# Designing a minibinder against a HicB-like antitoxin domain

The surface this binder covers runs from an exposed strand and its neighboring loops across the face of a helix, with a nonpolar patch in the middle and acidic side chains around the rim. It belongs to a bacterial HicB-like antitoxin domain-containing protein, and the 94-residue binder meets it mainly through its own helices 3 and 4.

Target sequence: MPKYVYPAIFDPNEHGGYTVTFPDLPGCVTEGDTLDEALKMAAEAMALHLYGMEEDGDEIPVPSNPVEVKLPEDASPGAFVTLIQARTEPIRDETQNRAIKKTLTIPKWLNDAAEKEGINFSQVLQYALKEQLGFVDKHFFNRYMMD

Starting binder: DLLEELLDLLEFAATSKDREEKREAAKEIKDILKEMSDQPTDEGQQRIFKSIEFSVKAFIRQLPRSSDDERKEIFEQLGVSLKTKKKILDKMIQ

Backbone model:
């Protein structure tokens, strides 16, 4: 499952934020009104762009060396290059969010205890898998019950 | 189709030489984005729409600073990117 890392150009705008472009991914452009927002939007934009390329069977560009990336001549003062990292599998999984059946075997004592407590097996299994895969925010879980 | 209408307005804004026409197009673009914002129903869909919105905003902010040749190339690349994001969003809506 690929993790992508590409250089991005962060160009300050008049509102204290940044416009973000990717030298290796033409048409992948975004912004943020703060550095933190720009970083988040850059990762999302890159993931969507690369997912689209994967789905279309396009050749994935080799990332440029960030040291060799040149800022545009019209870049604002304070523009800089940084690396953005993203994965495409969460997007693929969301577009394929179709429930499938899994047949499992568990010890009888555990099944009986869980049924007695009214535990939703599907929700517990999904939470456990997401946790092992690194998709679960522990603060989110502590504040909100899984349905 | 709101995306096709959005793309037409972005092309018009990119190619118009009349500042008032560009300003009016930018206003219509904002209205279309607001109307599109009603379609996403969960956090995943909302994130993709937000990415579309921010790409459009970034493009609009670059228009005063770009040459005519640069604007045309950037618009064509943006158009492909926006269509891809919308396709992903539509698949999520089922």
């Amino acid at each position: 499952m690929p993790k992508y890392v590409y250089p991005a150009i962060f160009d300050p705008n008049e509102h204290g934020g940044y416009t973000v472009t990717f030298p290796d991914l033409p048409g992948c452009v975004t912004e943020g009104d703060t550095l933190d927002e720009a970083l988040k939007m850059a990762a999302e934009a890159m993931a969507l762009h690369l997912y689209g390329m994967e789905e279309d069977g396009d050749e994935i560009p080799v990332p440029s060396n960030p040291v060799e990336v040149k800022l545009p001549e019209d870049a604002s003062p304070g523009a800089f290059v940084t690396l953005i990292q993203a994965r495409t599998e969460p997007i693929r999984d969301e577009t394929q969010n179709r429930a499938i059946k899994k047949t499992l075997t568990i010890p009888k004592w555990l099944n009986d205890a869980a049924e007695k407590e009214g535990i939703n097996f599907s929700q517990v299994l999904q939470y456990a898998l997401k946790e092992q895969l690194g998709f679960v925010d522990k603060h989110f879980f502590n504040r909100y019950m899984m349905d | 189709d709101l995306l096709e209408e959005l793309l037409d307005l972005l092309e018009f804004a990119a190619t118009s030489k009349d500042r008032e026409e560009k300003r009016e197009a930018a206003k219509e673009i904002k209205d279309i984005l607001k109307e599109m914002s009603d379609q996403p129903t969960d956090e995943g869909q909302q994130r993709i729409f937000k990415s579309i919105e921010f790409s459009v905003k970034a493009f609009i902010r670059q228009l005063p600073r770009s040459s005519d040749d640069e604007r045309k190339e950037i618009f064509e690349q943006l158009g492909v990117s926006l269509k891809t994001k919308k396709k992903i969003l539509d698949k999520m809506i089922q």

Every structure here is a model, and every effect on binding is a prediction drawn from those models, with nothing measured. Each design makes replacements in the incumbent, the best binder so far. Target residues are identified as such, and all others are the binder's.

## Design 1

What do F54W in helix 3 and K85L in helix 4 do? The calculation strongly disfavors them. In the incumbent, F54 rests against target E31, E37 and M41, and K85 against target L48. The variant has no reliable pose, so crowding by the larger ring is only a guess.

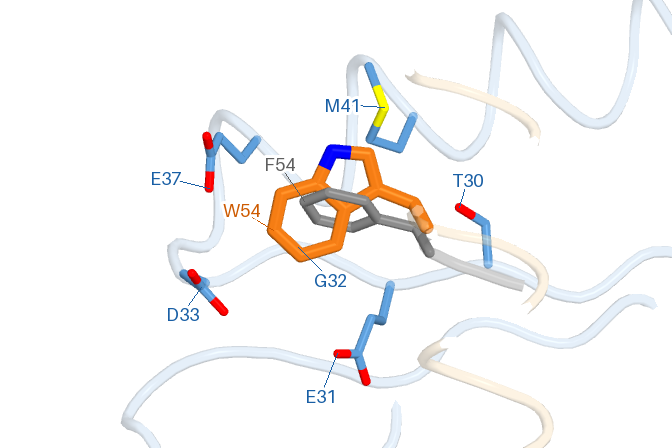
F54W near target E31, E37 and M41, with the old side chain in gray, the new one in orange and target residues in blue. In every panel, a dashed line is a polar contact in that particular model; some don't hold up in repeat predictions, and the text doesn't count them.

## Design 2

How does the binder fare with R65K and M92W? It is predicted to bind worse. K65 trades arginine's hydrogen bond to the target D74 backbone for one to target S76. W92 keeps methionine's contacts with target E94 and T95, adds a hydrogen bond to the latter and reaches target R98. Elsewhere, D42 pairs with target R98, but K85 leaves target L48. Added contacts at the rim may not repay a loss in the center.

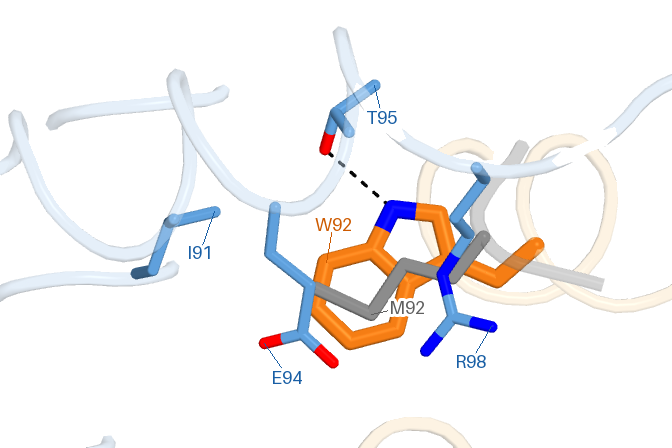
M92W beside target E94, T95 and R98.

## Design 3

What follows from S55I with M92H? Predicted binding is much worse, and the model finds no dependable placement. Isoleucine cannot make the hydrogen bond that S55 offers the backbone of target V29, while histidine puts a polar ring where M92 meets target E94 and T95. Either could be responsible.

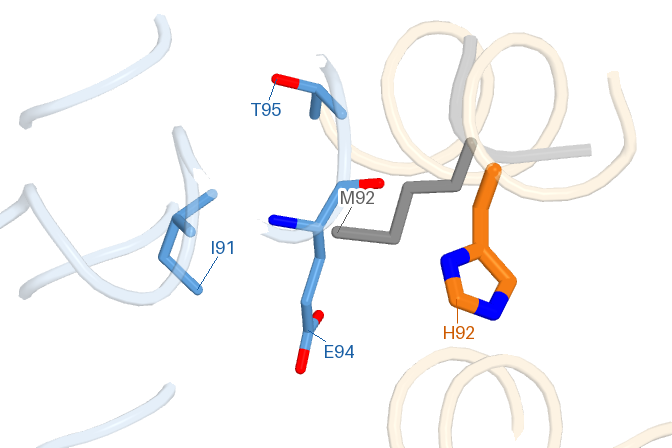
M92H near target I91, E94 and T95.

## Design 4

Where do A58S and S81D leave the binder? They are heavily disfavored by the calculation, with no trustworthy pose. A58 sits against target T30 and E31, and S81 hydrogen-bonds to the target G27 backbone. Aspartate cannot normally donate such a bond, and serine adds polarity at a close contact, so both are plausible liabilities.

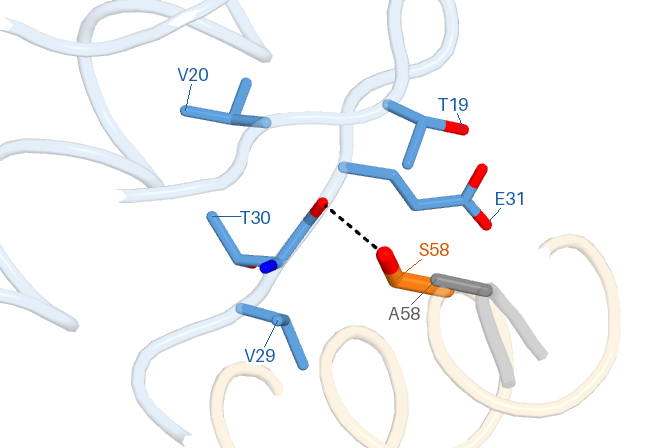
A58S near target V29, T30 and E31.

## Design 5

What is the effect of S51D and Q77I? This design is predicted to bind worse. S51 only grazes the target, whereas D51 presses against target A45 and L48, probably an uncomfortable setting for a charge. I77 keeps glutamine's contact with target P26 and adds target G27. Farther off, A58 loses target E31, and the salt bridge from R61 to target D33 disappears.

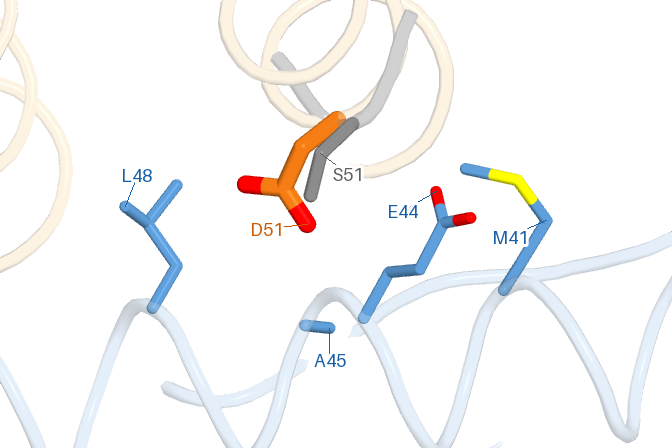
S51D among target M41, E44, A45 and L48.

## Design 6

How do Q62Y and L78Q compare with the incumbent? The calculation disfavors them. Q62 lightly brushes target T19, T21 and V29, but Y62 finds no lasting partner. L78 skims target G27 and V29, and Q78 only the former. Although A58 gains target V29, S55 stops packing there, R61 loses target D33 and S81 loses its backbone hydrogen bond. Marginal positions can apparently disturb their neighbors.

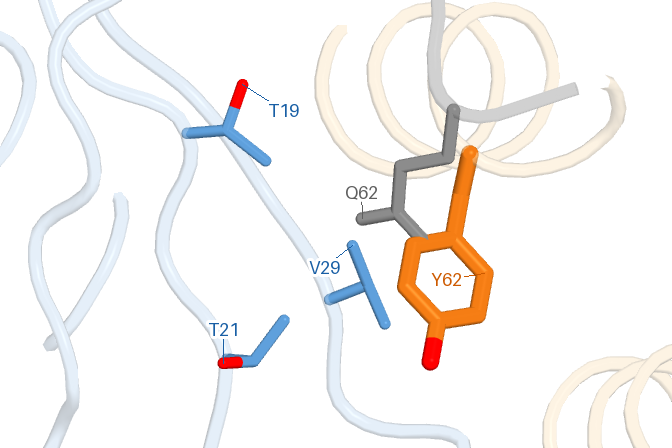
Q62Y near target T19, T21 and V29.

## Design 7

What happens with L78E and K85E, both in helix 4? The binder is predicted to bind far worse, and its position becomes uncertain. L78 lies near target G27 and V29, and K85 rests on target L48. Glutamates here would bring negative charge to nonpolar spots on an already acidic target, a likely mismatch.

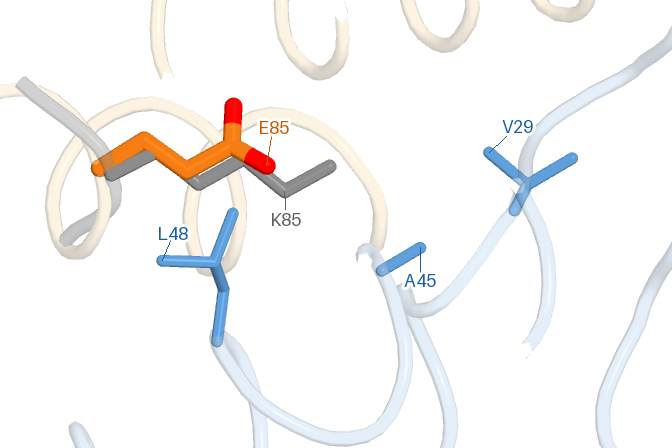
K85E near target V29, A45 and L48.

## Design 8

What comes of R61M together with K85F? The pair is strongly disfavored by the calculation, and no convincing complex emerges. Methionine cannot keep the salt bridges from R61 to target E31 and D33, and phenylalanine replaces the flexible lysine beside target L48 with a rigid ring. Their separate costs are unknown.

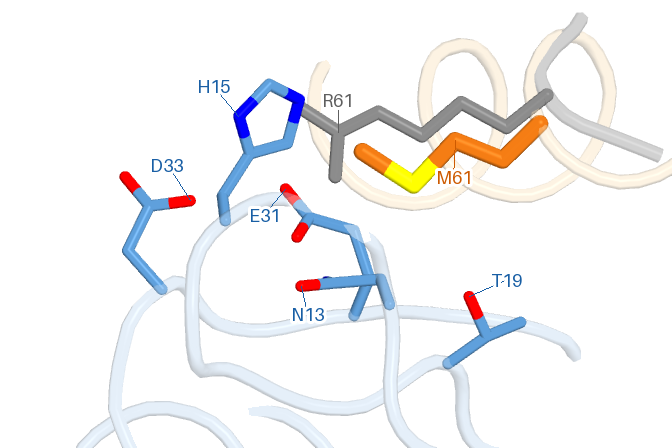
R61M near target H15, E31 and D33.

## Design 9

What do G44V and F54Y change in helix 3? Predicted binding stays about the same, and the starting binder remains the incumbent. V44 settles against target E94, which glycine hardly reaches. Y54 keeps phenylalanine's contacts and adds a hydrogen bond to target E37. These gains may be offset by lost salt bridges, from R47 to target E94 and from K91 to target E55.

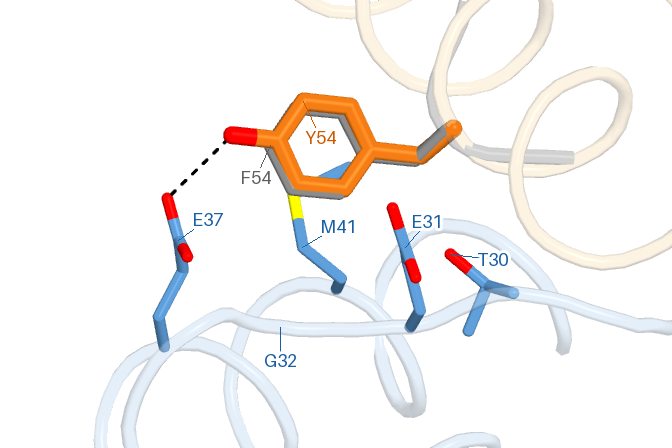
F54Y beside target E31, E37 and M41.

## Design 10

How does helix 4 take T84N and I88D? The design is predicted to bind much worse and lacks a credible pose. T84 lies on target G52, and I88 on target L48 and Y51. Both replacements are more polar, and burying aspartate against leucine and tyrosine seems especially costly, though it is not tested alone.

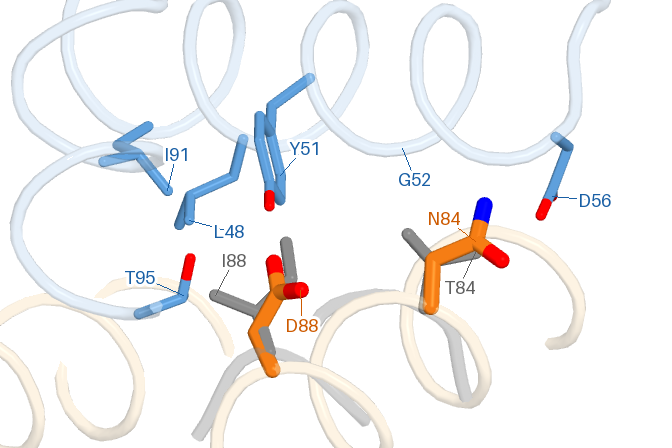
I88D and T84N, laid onto the incumbent's pose, near target L48, Y51, G52 and D56.

## Design 11

What results from S55G and M92L? The calculation disfavors them by a wide margin, leaving the binding mode unresolved. Glycine removes the hydroxyl that bonds to the target V29 backbone and may loosen helix 3. Leucine is shorter and more branched than methionine, so it may fit differently against target E94 and T95.

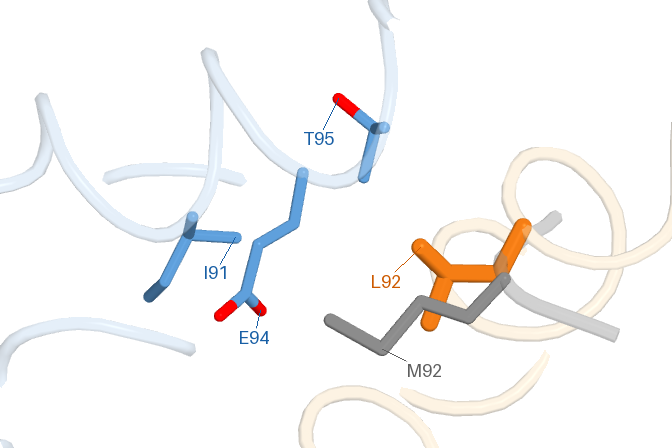
M92L near target I91, E94 and T95.

## Design 12

What do S51V and T84Y bring? This design is predicted to bind far better and becomes the incumbent, with both replacements carried forward. Where serine scarcely touches, V51 nestles among target M41, E44, A45 and L48. Y84 extends threonine's contact with target G52 to target H49, M53 and D56, and hydrogen-bonds to target D58.

S81 switches its hydrogen bond from target G27 to target H49, K85 gains target A45, and R61 lets go of target D33. Filling underused surface probably explains the gain, but the credit cannot be divided between the replacements.

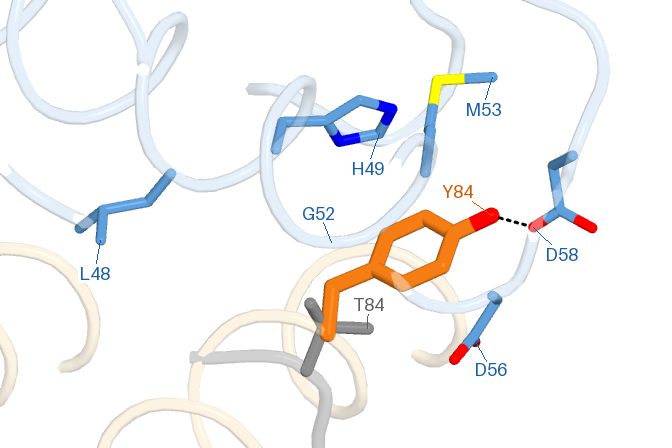
T84Y among target H49, G52, M53, D56 and D58.

## Design 13

How do R61Y and K85Q fare? They are disfavored by the calculation. Y61 gives up arginine's salt bridge with target E31, instead touching target N13 and hydrogen-bonding to the target E14 backbone. Q85 keeps lysine's contact with target L48 but loses target A45. Both remove positive charge, which may matter on this acidic surface.

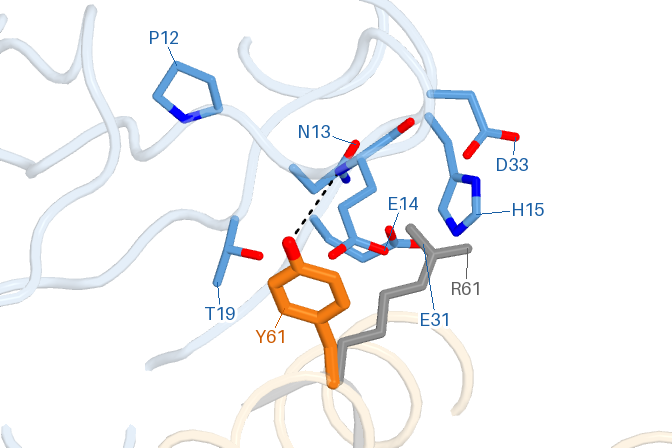
R61Y near target N13, E14 and E31.

## Design 14

What is the outcome of R19K in helix 2 and F54K in helix 3? The binder is predicted to bind better, so both replacements enter the new incumbent. Position 19 has no stable target contact with either side chain. K54 still lies along target E31 and M41, as phenylalanine does, and forms salt bridges with target E31 and E37. S81 regains its bond to target G27, while M92 loses target T95.

F54K is the likelier cause, though it is not isolated. Lysine offers a nonpolar stem for the methionine and a charged tip for the glutamates.

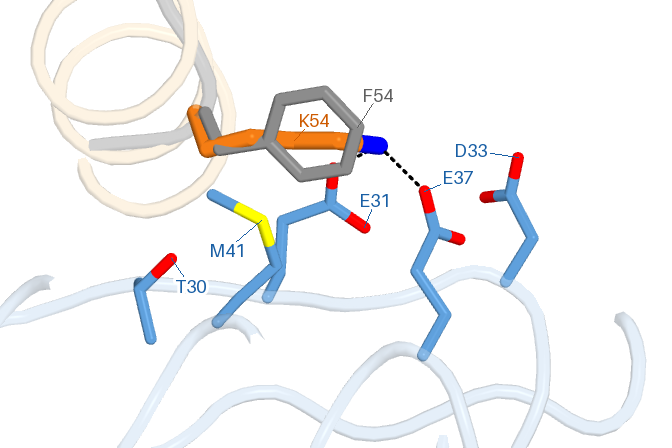
F54K beside target E31, E37 and M41.

## Design 15

What do K34A and S81F do to the incumbent? Predicted binding becomes far worse. Position 34, in helix 2, stays clear of the target. F81 still touches target G27 but cannot make serine's hydrogen bonds to that backbone and to target H49. S55 stops packing on target V29, R65 loses target D74 and K85 loses target A45, suggesting that the ring disturbs the wider fit.

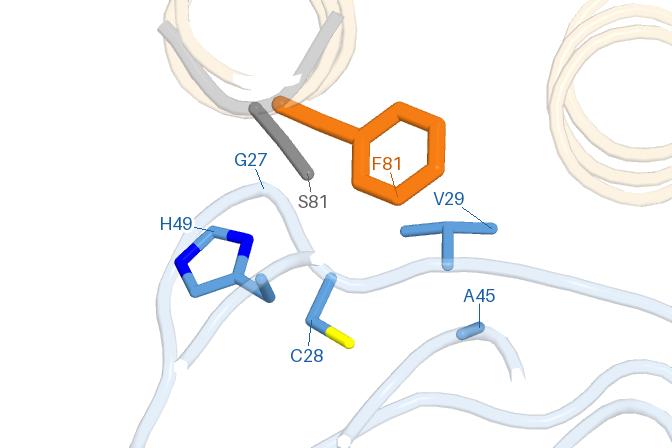
S81F near target G27, A45 and H49.

## Design 16

And what of R65K paired with S81F? The calculation strongly disfavors this design. K65 keeps neither arginine's salt bridge with target D11 nor its bond to the target D74 backbone. F81 contacts target G27 and H49 without hydrogen bonds. K87 gains packing against target D56, but K85 loses target A45 and M92 loses target R98. Large setbacks with different partners point to S81F as the main problem.

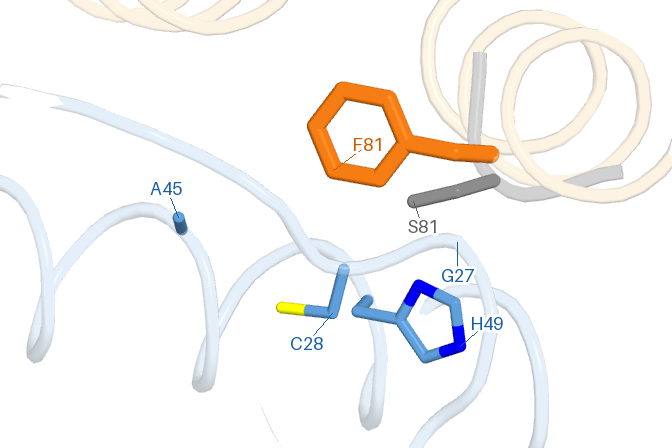
S81F near target G27, C28, A45 and H49.

## Design 17

How are S55T and Q77E received? The design is predicted to bind worse. T55 preserves serine's hydrogen bond to the target V29 backbone but no longer packs against that residue. E77 touches target P26 just as glutamine does, while adding negative charge. D42 and M92 both lose target R98, a distant change that the local contacts do not explain.

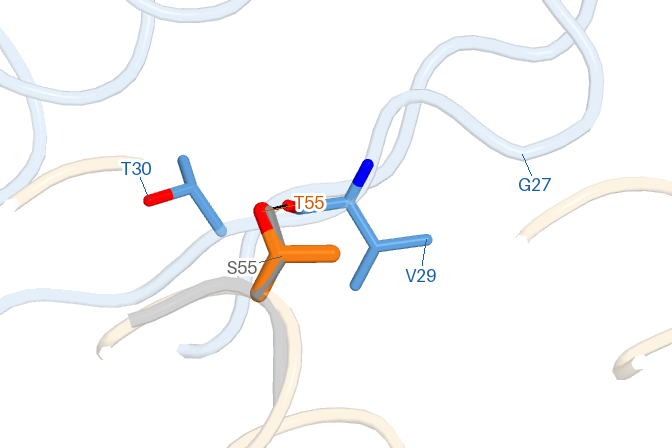
S55T near target G27, V29 and T30.

## Design 18

What happens when R65K accompanies K87R? The calculation finds little difference, and the incumbent stays. K65 merely brushes target D11, D74 and S76, without arginine's bonds. R87 keeps lysine's salt bridge with target D56, adds one with target E55 and hydrogen-bonds to the target G52 backbone. Y84 loses target D56, and M92 loses target R98. Gains and losses may cancel.

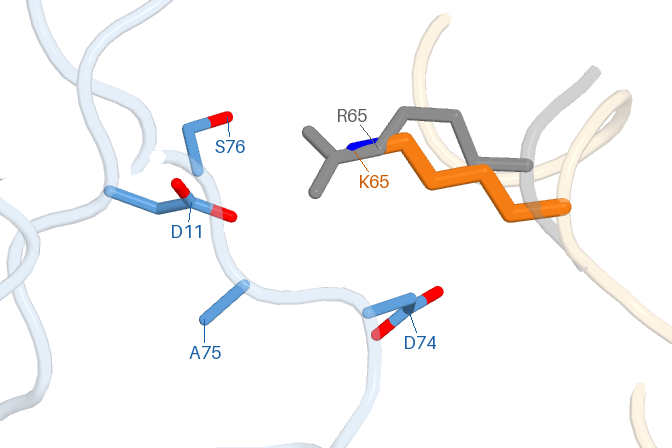
R65K near target D11, D74 and S76.

## The resulting binder

Design 14 is the best overall, carrying R19K, S51V, F54K and T84Y. It is predicted to bind far better than the starting binder, and its interface is modelled with confidence.

Final binder: DLLEELLDLLEFAATSKDKEEKREAAKEIKDILKEMSDQPTDEGQQRIFKVIEKSVKAFIRQLPRSSDDERKEIFEQLGVSLKYKKKILDKMIQ

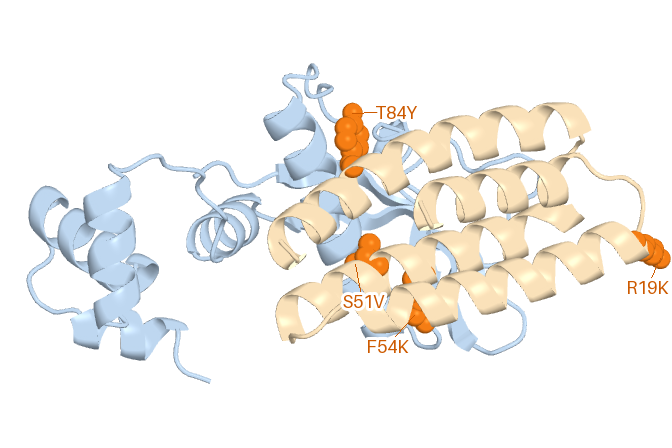
The final complex, with the target in pale blue, the binder in pale orange and side chains that differ from the start as orange spheres.

## What this target wants

Because the replacements come in pairs, preferences at single positions are inferences. In the center, the predictions favor nonpolar packing around target M41, A45 and L48, supplied by V51, I48 and I88. Alongside, they favor tyrosine at 84, spreading over target H49, G52 and M53 with its hydroxyl reaching target D58.

Near the exposed target backbone, the predictions favor small side chains: serines at 55 and 81 to hydrogen-bond with target V29 and G27, and alanine at 58. At the acidic rim they favor long, basic ones, with K54 between target E31 and E37, R65 by target D11, lysine or arginine at 87 by target D56, and K91 by target E55. Every design that replaces R61, K85 or M92 is disfavored, which argues for keeping them.

The calculation counsels against a bulky ring at 81, any of the tested departures from serine at 55, and acidic side chains at 51, 77, 78, 81, 85 or 88. It favors new contacts that complement the surface while leaving the central fit intact.